Designing a nanobody against a Dehalococcoidia response regulator

A protein surface that mixes exposed leucines and prolines with charged side chains poses a chemical problem: a binder has to cover the nonpolar atoms without stripping water from charges it cannot pair. The site here, on a response regulator transcription factor from a Dehalococcoidia bacterium, was of that kind. All structures, and all judgments of whether a change strengthened or weakened binding, came from computation and not from measurement.

Target sequence: MRKSPLILVADDEEPLLRLLKVSLGLEGYDVVTASNGEKAVQAFEGSDPDLAILDIGMPVVDGFGVLKAIREQSTIPVIMLTAMDESSHLERALAGGADDFMTKPFDRIELMARVRAKLRRNGSHHRKQLAESRSRTTGH

Starting nanobody: QVQLQESGGGLVQPGGSLRLSCAASGDVSSIQLMGWYRQSPGKQRELVATIVLGPPTDHVYSVKGRFTISRENAKNAWYLQMNSLKPEDTGVYYCHAYTWSLKQSWGQGTQVTVSS

In silico complex, binder last:
């Protein structure tokens, strides 16, 4: 387990990636960025982040595609960002296993608070994952 | 919207200094990020320096230690102090702003030429 949590941020707008990288860095996190969904999947596999923030509307592979790829291998928290506020995107994100979503434009202070809440790993999140895993292996 | 205008470019000898200014107008209270980029001949535009605005405090970053970015408290102006200039610093310098509505604004650019 690394000393600082590593956050993957995927969005196709470079200034937003810089804004979030700096903001998350000031909160004490390490950050890896990706400018499209294909790069986001590669970064997830190559760096094993502790949380992902994914824009839905990315080119090549969209945020739902990245979410699917992450959920095939991991239970890390995923927060989805969207410029759209249609209820079908919320339902699809939650059905796909996202832990939260926010619409753009968003309050940076609120996003940081949601990140802190999802990363609170002083036993509670880790224990929930262990309990869920044991529950799902009920074949014993 | 935010409109940006650069000033302060010009011809300077190696080792000299220049101070670039960016004047911002319009919805300046919406600005969350300020910066300077440059484009050298034959190269892509690249980041020079940036401020991510607080709270609680601003985060200032400059690619080179010879360059310093600063701003007015009212967000209507920011500056690039360039010291110990070298010929490779020659290019067009653009000020840049990014707002909470996720819009970018760019100035028209100011030429900096470092030549002996």
């Amino acid at each position: 387990m690394r000393k600082s949590p590593l956050i993957l941020v995927a969005d196709d707008e470079e200034p937003l990636l810089r804004l979030l990288k700096v903001s998350l860095g000031l909160e004490g996190y390490d950050v890896v960025t990706a400018s499209n969904g294909e790069k986001a999947v590669q970064a997830f596999e190559g760096s094993d982040p502790d949380l992902a923030i994914l824009d839905i509307g990315m080119p090549v592979v969209d945020g739902f595609g990245v979410l699917k790829a992450i959920r095939e291998q991991s239970t890390i928290p995923v927060i989805m960002l969207t410029a759209m506020d249609e209820s079908s995107h919320l339902e699809r994100a939650l059905a796909g296993g996202a832990d939260d979503f926010m619409t753009k434009p968003f309050d940076r202070i609120e996003l940081m608070a949601r990140v802190r809440a999802k990363l609170r790993r002083n036993g509670s999140h880790h224990r929930k994952q262990l309990a869920e895993s044991r529950s799902r292996t009920t074949g014993h | 919207q935010v409109q940006l205008q650069e000033s302060g470019g010009g011809l300077v000898q190696p080792g000299g200094s220049l101070r670039l200014s960016c004047a911002a107008s319009g919805d300046v209270s919406s600005i969350q990020l300020m910066g300077w980029y440059r484009q050298s001949p034959g190269k892509q535009r690249e980041l020079v320096a940036t401020i991510v605005l607080g709270p609680p405090t601003d985060h200032v970053y400059s690619v080179k230690g010879r360059f310093t970015i600063s701003r007015e408290n009212a967000k209507n102006a920011w500056y690039l102090q360039m010291n110990s200039l070298k010929p490779e610093d020659t290019g067009v310098y653009y000020c840049h702003a990014y707002t909470w509505s996720l819009k970018q604004s760019w100035g028209q650019g100011t030429q900096v030429t470092v030549s002996s």

Numbering is sequential along each chain and follows no antibody scheme. The site comprised a target helix bearing Pro15, Leu16, Arg18, Leu19, Leu20, Val22, Ser23 and Leu26, together with nearby Glu13, Lys104, Pro105, Phe106 and Arg108. Each step applied replacements to the parent sequence, meaning the best design up to that point.

The first step made Tyr98→Val/Leu102→Gln in CDR3, and predicted affinity fell. Tyr98 had hydrogen-bonded to target Glu13 and rested on Pro15 and Leu16, while Leu102 had lain against target Lys104. The variant could not be placed reliably, perhaps because it offered less nonpolar surface.

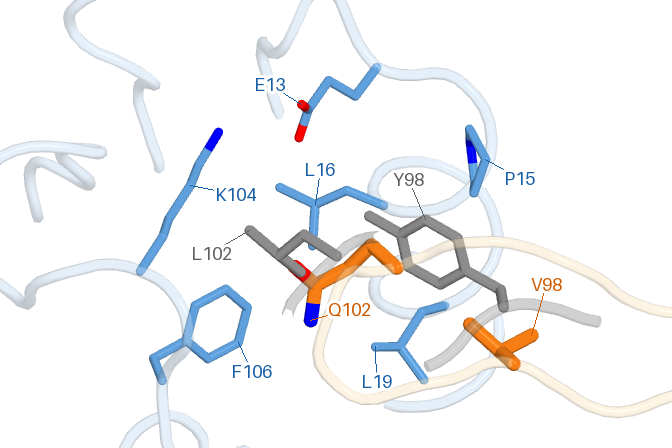
Tyr98→Val/Leu102→Gln, with old side chains gray, new ones orange, and target residues including Glu13, Pro15, Leu16 and Lys104 blue. Only one of the repeated predictions is pictured each time, with dashes for its possible hydrogen bonds; the description keeps to bonds found in a majority of the models.

Step two, Thr50→Glu/Pro55→Val in CDR2, raised predicted affinity greatly and became the parent sequence. Thr50 had simply rested against target Arg18; glutamate kept that contact and added a salt bridge. Val55 only grazed target Val22, Leu26 and Arg108, where proline had made no steady contact, and binder Leu102 gained target Leu16. The charge pair seemed the likeliest benefit, although it was not tested alone.

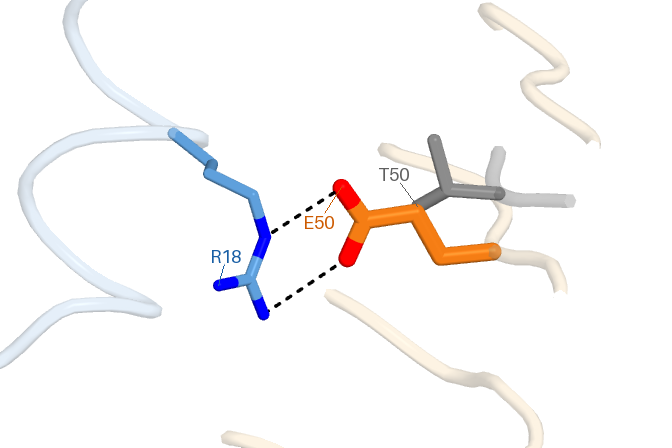
Thr50→Glu beside target Arg18.

With Gly54→Tyr/Val55→Met/Tyr98→Ser/Leu102→Asp, step three was far less likely to bind, by the model. No dependable complex emerged. Serine removed the ring that had covered target Pro15 and Leu16, and aspartate put a charge where leucine had met target Leu16, Lys104 and Pro105. Any attraction to that lysine was apparently insufficient to rescue the combination.

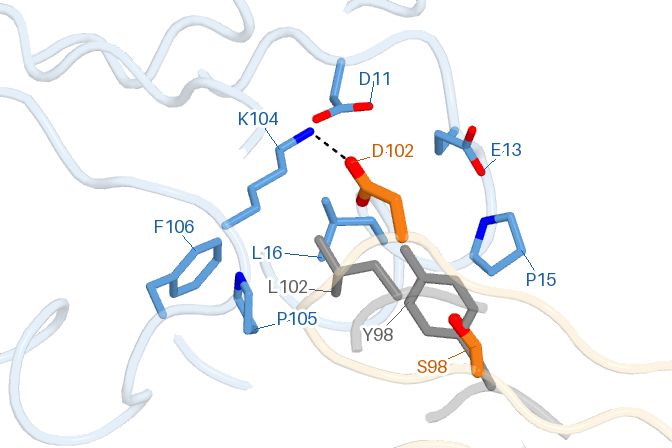
Tyr98→Ser/Leu102→Asp with target Glu13, Pro15, Leu16, Lys104 and Pro105.

Step four introduced Tyr98→Phe/Ser101→Tyr, and the modelled interface improved, so both were kept. Lacking the hydroxyl, Phe98 gave up the hydrogen bond to target Glu13 but still lay against Glu13, Pro15 and Leu16. Binder Gln104 now supplied a hydrogen bond to that glutamate, and Tyr101 settled on target Pro105, which serine had scarcely reached. The gain may have come from extra packing with the glutamate still satisfied.

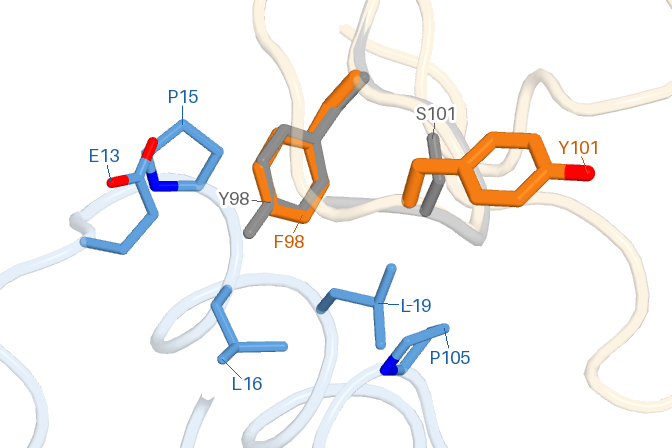
Tyr98→Phe/Ser101→Tyr with target Glu13, Pro15, Leu16 and Pro105.

Step five, Val52→Arg/Leu53→Tyr/Phe98→Ser/Trp100→Leu, was predicted to impair binding severely. It removed the rings that had met target Pro15, Leu16 and Pro105, and put a long cation where valine had touched target Val22. Repulsion from target Arg18 was plausible, but without a trustworthy binding mode the cause stayed open.

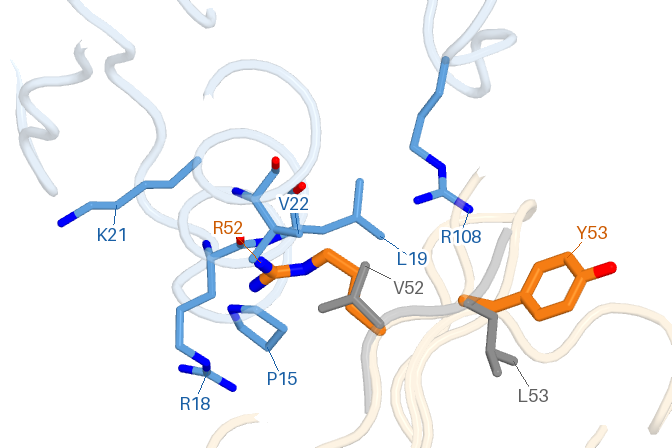
Val52→Arg/Leu53→Tyr laid onto the earlier design's pose, near target Arg18, Leu19, Val22 and Arg108.

After Phe98→His/Leu102→Tyr in step six, predicted affinity fell sharply, and the nanobody found no convincing position. Histidine offered a smaller, more polar ring to target Pro15 and Leu16, while tyrosine was bulkier than the leucine beside target Leu16 and Lys104. Merely having rings at these positions did not seem to be enough.

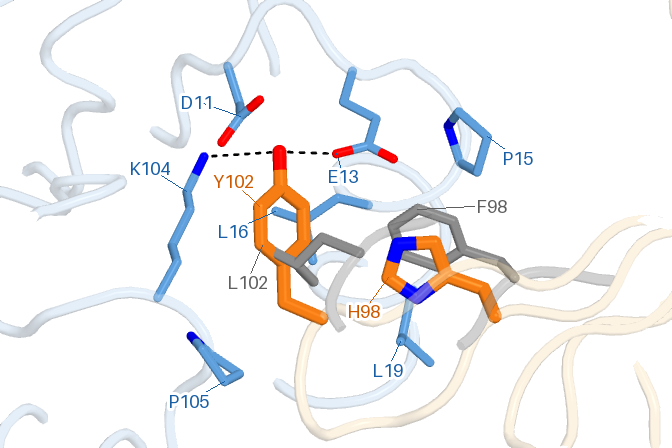
Phe98→His/Leu102→Tyr with target Glu13, Pro15, Leu16 and Lys104.

Step seven combined Ser30→Asn/Gln32→Gly/Leu33→Val/Gln104→Ser, was predicted to improve binding, and became the parent sequence. Position 30 stayed out of contact. The two glutamines' hydrogen bonds to target Arg108 and Glu13 disappeared, as did the one from the binder's Leu53 backbone to Arg108. In exchange, Val33 sat on target Leu19 where leucine had touched Pro15, binder Val52 gained Leu19, and binder Leu53 gained Leu19 and Val22. Smaller CDR1 side chains probably let CDR2 close onto the helix, with packing outweighing the lost polar bonds.

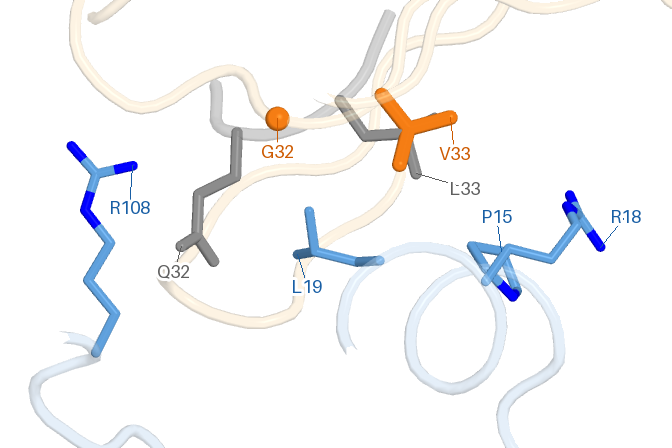
Gln32→Gly/Leu33→Val with target Pro15, Arg18, Leu19 and Arg108.

Step eight made Glu50→Pro/Phe98→Tyr/Trp100→Phe/Leu102→Ile, and the model rated binding far less likely, giving no reliable complex. Proline could not pair with target Arg18 and may have distorted the binder's strand. Phenylalanine was also smaller than Trp100, which by now spanned target Leu19, Leu20, Ser23, Phe106 and Arg108. Tyr98 had been accommodated earlier, making it a weaker suspect.

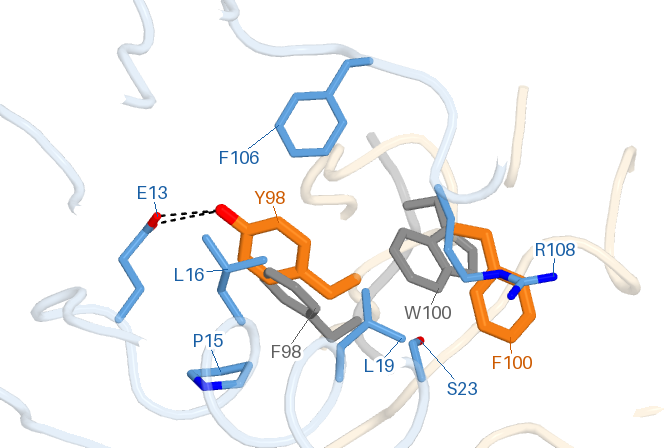
Phe98→Tyr/Trp100→Phe with target Glu13, Leu16, Leu19, Phe106 and Arg108.

In step nine, Val33→Leu/Glu50→Thr restored two starting residues, and the modelled interface deteriorated greatly. Threonine still touched target Arg18, but the salt bridge was gone, along with a hydrogen bond from the binder's framework Tyr37. Leu33 lay on target Pro15 and Arg18 instead of Leu19, and binder Leu53 lost Leu19 and Val22. This supported the earlier readings of both positions without separating them.

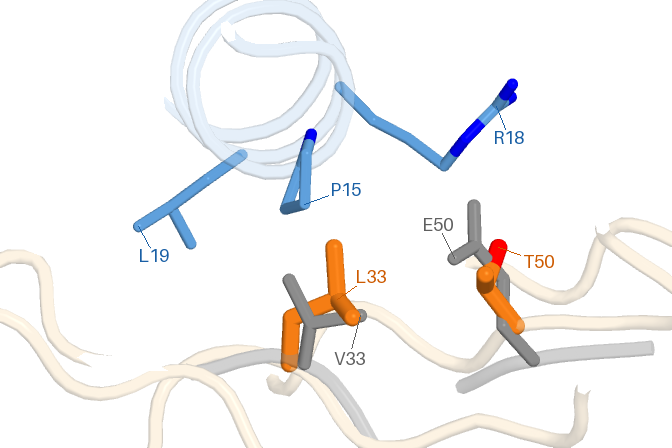
Val33→Leu/Glu50→Thr with target Pro15, Arg18 and Leu19.

His96→Val/Tyr101→Trp, the tenth step, lowered predicted affinity steeply and left the binding mode unresolved. His96 had rested on target Pro15, whereas Tyr101 now only brushed target Pro105. Valine may have been too short to reach, or the larger indole may have disturbed CDR3.

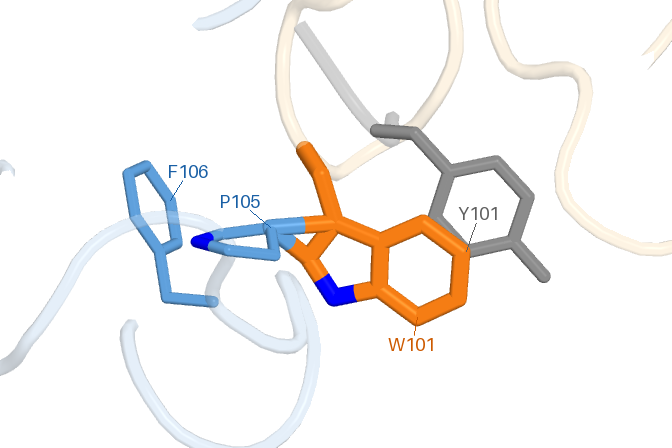
Tyr101→Trp near target Pro105 and Phe106.

Step eleven, Leu53→Tyr/Trp100→Tyr, was predicted to impair binding greatly. Leu53 had lain along target Leu19, Val22, Ser23 and Leu26, but Tyr53 made no lasting contact. Tyr100 kept target Leu19 and Arg108 while losing Leu20, Ser23 and Phe106. A phenol apparently matched neither the branched shape of leucine nor the breadth of tryptophan.

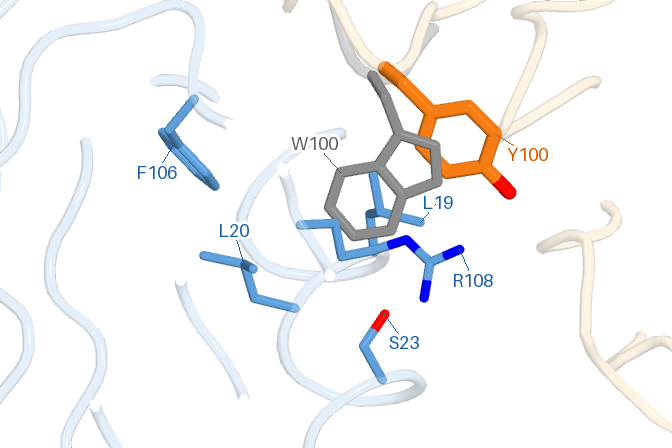
Trp100→Tyr with target Leu19, Leu20, Ser23, Phe106 and Arg108.

With Gly32→Leu/Val55→Leu/Tyr101→Gln/Leu102→Gln in step twelve, the modelled interface deteriorated badly and the nanobody shifted. Leu32 reached target Leu19, but binder Leu53 lost Leu19, Val22 and Ser23, as though the two competed for room. Neither glutamine held a contact, so the packing of Leu102 against target Leu16, Lys104, Pro105 and Phe106 was forfeited.

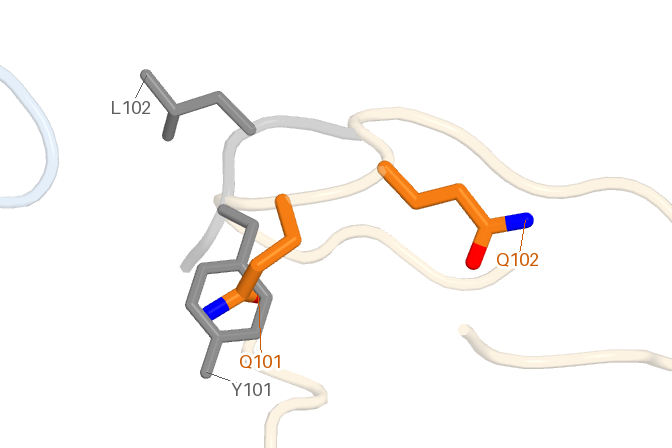
Tyr101→Gln/Leu102→Gln, with the old binder laid onto the new pose and no target residue close enough to draw.

Step thirteen made Val52→Ile/Leu53→Val/Val55→Ile/Tyr101→Arg, and predicted affinity fell. Ile52 kept valine's contacts with target Arg18, Leu19 and Val22, and Arg101 stayed as peripheral as tyrosine. Val53, however, dropped out of contact, and Ile55 left target Val22. Even conservative aliphatic replacements seemed able to loosen the fit of CDR2 on the helix.

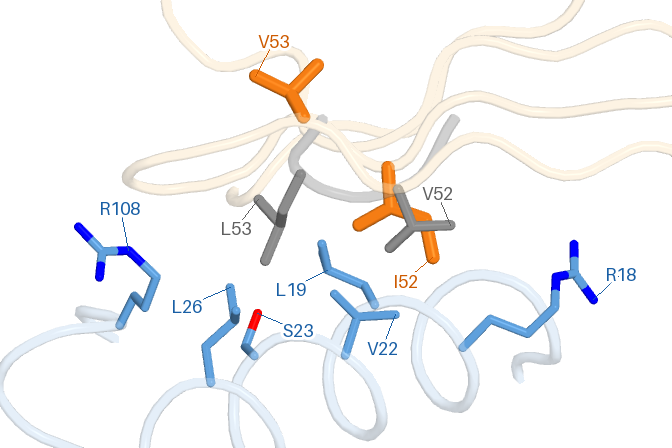
Val52→Ile/Leu53→Val with target Arg18, Leu19, Val22, Ser23 and Leu26.

Val52→Ala/Val55→Lys/Leu102→Arg/Ser104→His came in step fourteen and was far less likely to bind, by the model. No credible arrangement was found. Alanine trimmed a side chain that had lain on the helix, and cations replaced the nonpolar partners of target Val22 and Leu16. Arg102 may also have been repelled by target Lys104.

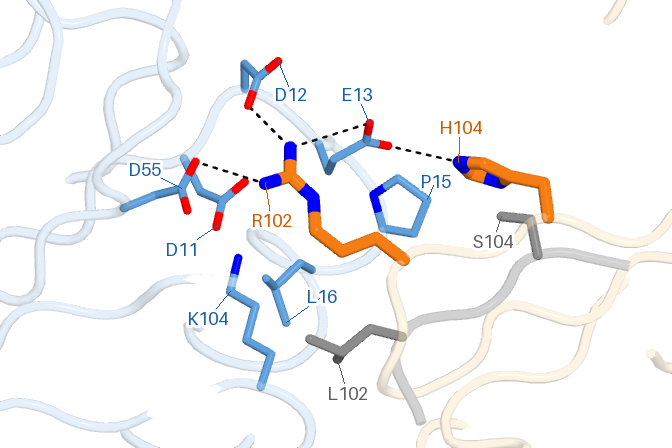
Leu102→Arg/Ser104→His with target Asp11, Glu13, Pro15, Leu16 and Lys104.

In step fifteen, Val33→His/Glu50→Thr brought a large fall in predicted affinity. His33 touched target Pro15, Arg18 and Leu19 and hydrogen-bonded to the arginine. Yet the salt bridge was lost, and binder Leu53 came away from target Leu19, Val22 and Ser23. As in step nine, new contacts from a larger residue 33 did not appear to repay the losses around it.

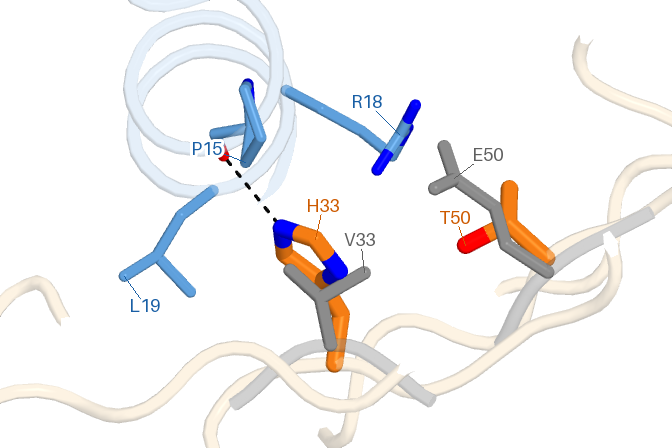
Val33→His/Glu50→Thr with target Pro15, Arg18 and Leu19.

Step sixteen, Trp100→Ile/Leu102→Trp, made the modelled interface deteriorate sharply. Ile100 retained none of tryptophan's contacts. Trp102 met target Leu16, Pro105 and Phe106 but not Lys104, and binder Phe98 lost target Leu19. An indole further along the loop seemed no substitute for one bridging the helix and target Phe106.

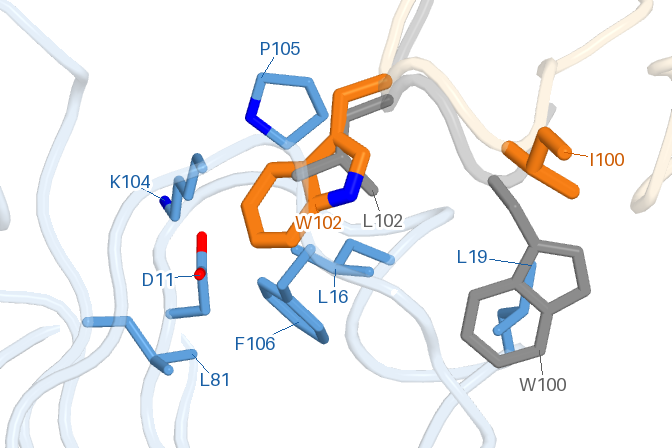
Trp100→Ile/Leu102→Trp with target Leu16, Leu19, Lys104, Pro105 and Phe106.

Step seventeen introduced Gly32→Tyr/Glu50→Gln/Val52→Trp/Leu53→Tyr, which was predicted to impair binding severely. Glutamine removed the charge facing target Arg18, and large rings replaced smaller residues around target Leu19. Crowding was a reasonable guess, though the complex was too uncertain to show it.

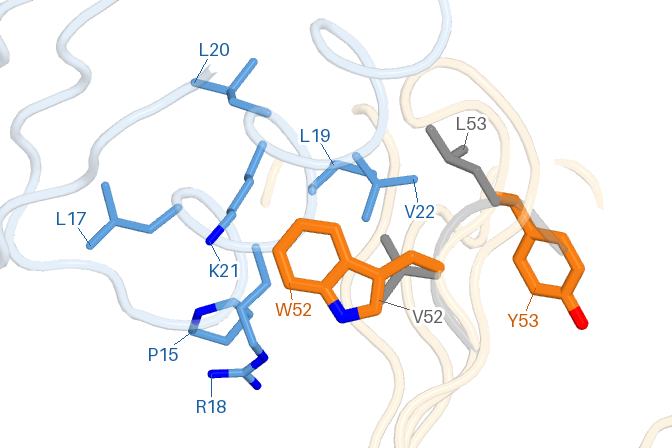
Val52→Trp/Leu53→Tyr laid onto the earlier design's pose, near target Arg18, Leu19 and Val22.

With Tyr101→Ile/Leu102→Met in step eighteen, predicted affinity declined. Ile101 skimmed target Pro105 much as tyrosine had. Methionine preserved leucine's contacts with target Leu16, Pro105 and Phe106 but lost Lys104, and binder Leu53 lost target Leu26. A flexible nonpolar chain seemed only a partial stand-in for leucine.

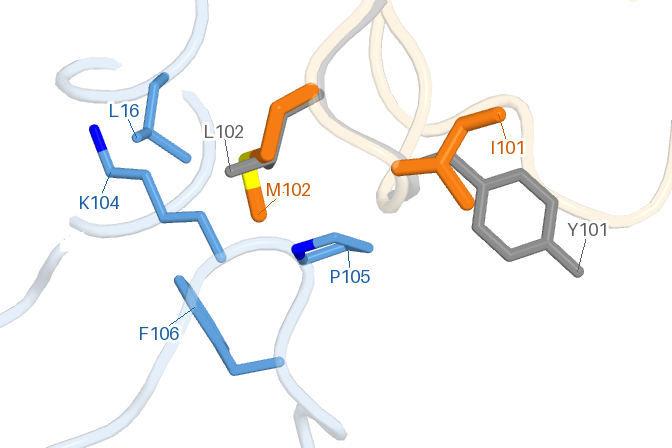
Tyr101→Ile/Leu102→Met with target Leu16, Lys104, Pro105 and Phe106.

The best design was therefore that of step seven, with predicted affinity far above the start. It carried Ser30→Asn/Gln32→Gly/Leu33→Val/Thr50→Glu/Pro55→Val/Tyr98→Phe/Ser101→Tyr/Gln104→Ser.

Final nanobody: QVQLQESGGGLVQPGGSLRLSCAASGDVSNIGVMGWYRQSPGKQRELVAEIVLGVPTDHVYSVKGRFTISRENAKNAWYLQMNSLKPEDTGVYYCHAFTWYLKSSWGQGTQVTVSS

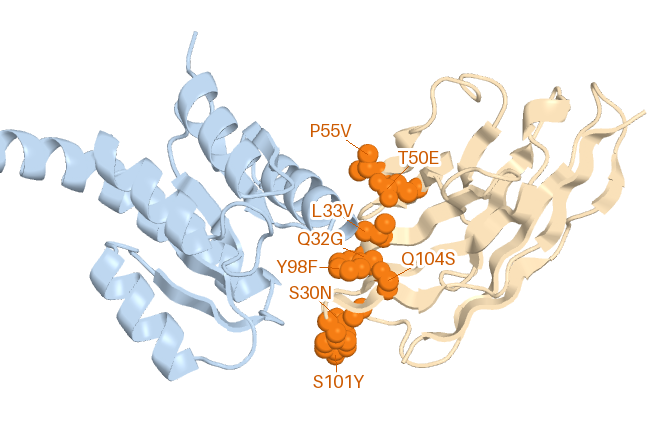
The whole final complex, with the target pale blue, the binder pale orange, and side chains that differ from the start as orange spheres.

Because replacements always came in groups, the preferences of single positions remained inferences. The predictions favored a closely fitted nonpolar interface with one well-paired charge, target Arg18, held by binder Glu50 and Tyr37. Around target Leu19 and Val22, they favored the binder's aliphatic Val52, Leu53 and Val55, with small Gly32 and Val33 leaving room. In CDR3 they favored His96 and Phe98 over target Pro15, a broad Trp100 reaching from target Leu19 to Phe106, and Leu102 between target Leu16 and the Lys104 to Phe106 segment. Binder positions 30, 101 and 104 ended up with little or no contact.

The predictions disfavored combinations that removed the binder's negative charge at 50, enlarged 32 or 33, reshaped Leu53 or Leu102, shrank Trp100, or put small or strongly polar side chains at 98. On this surface, an extra hydrogen bond was not expected to make up for lost packing along the helix.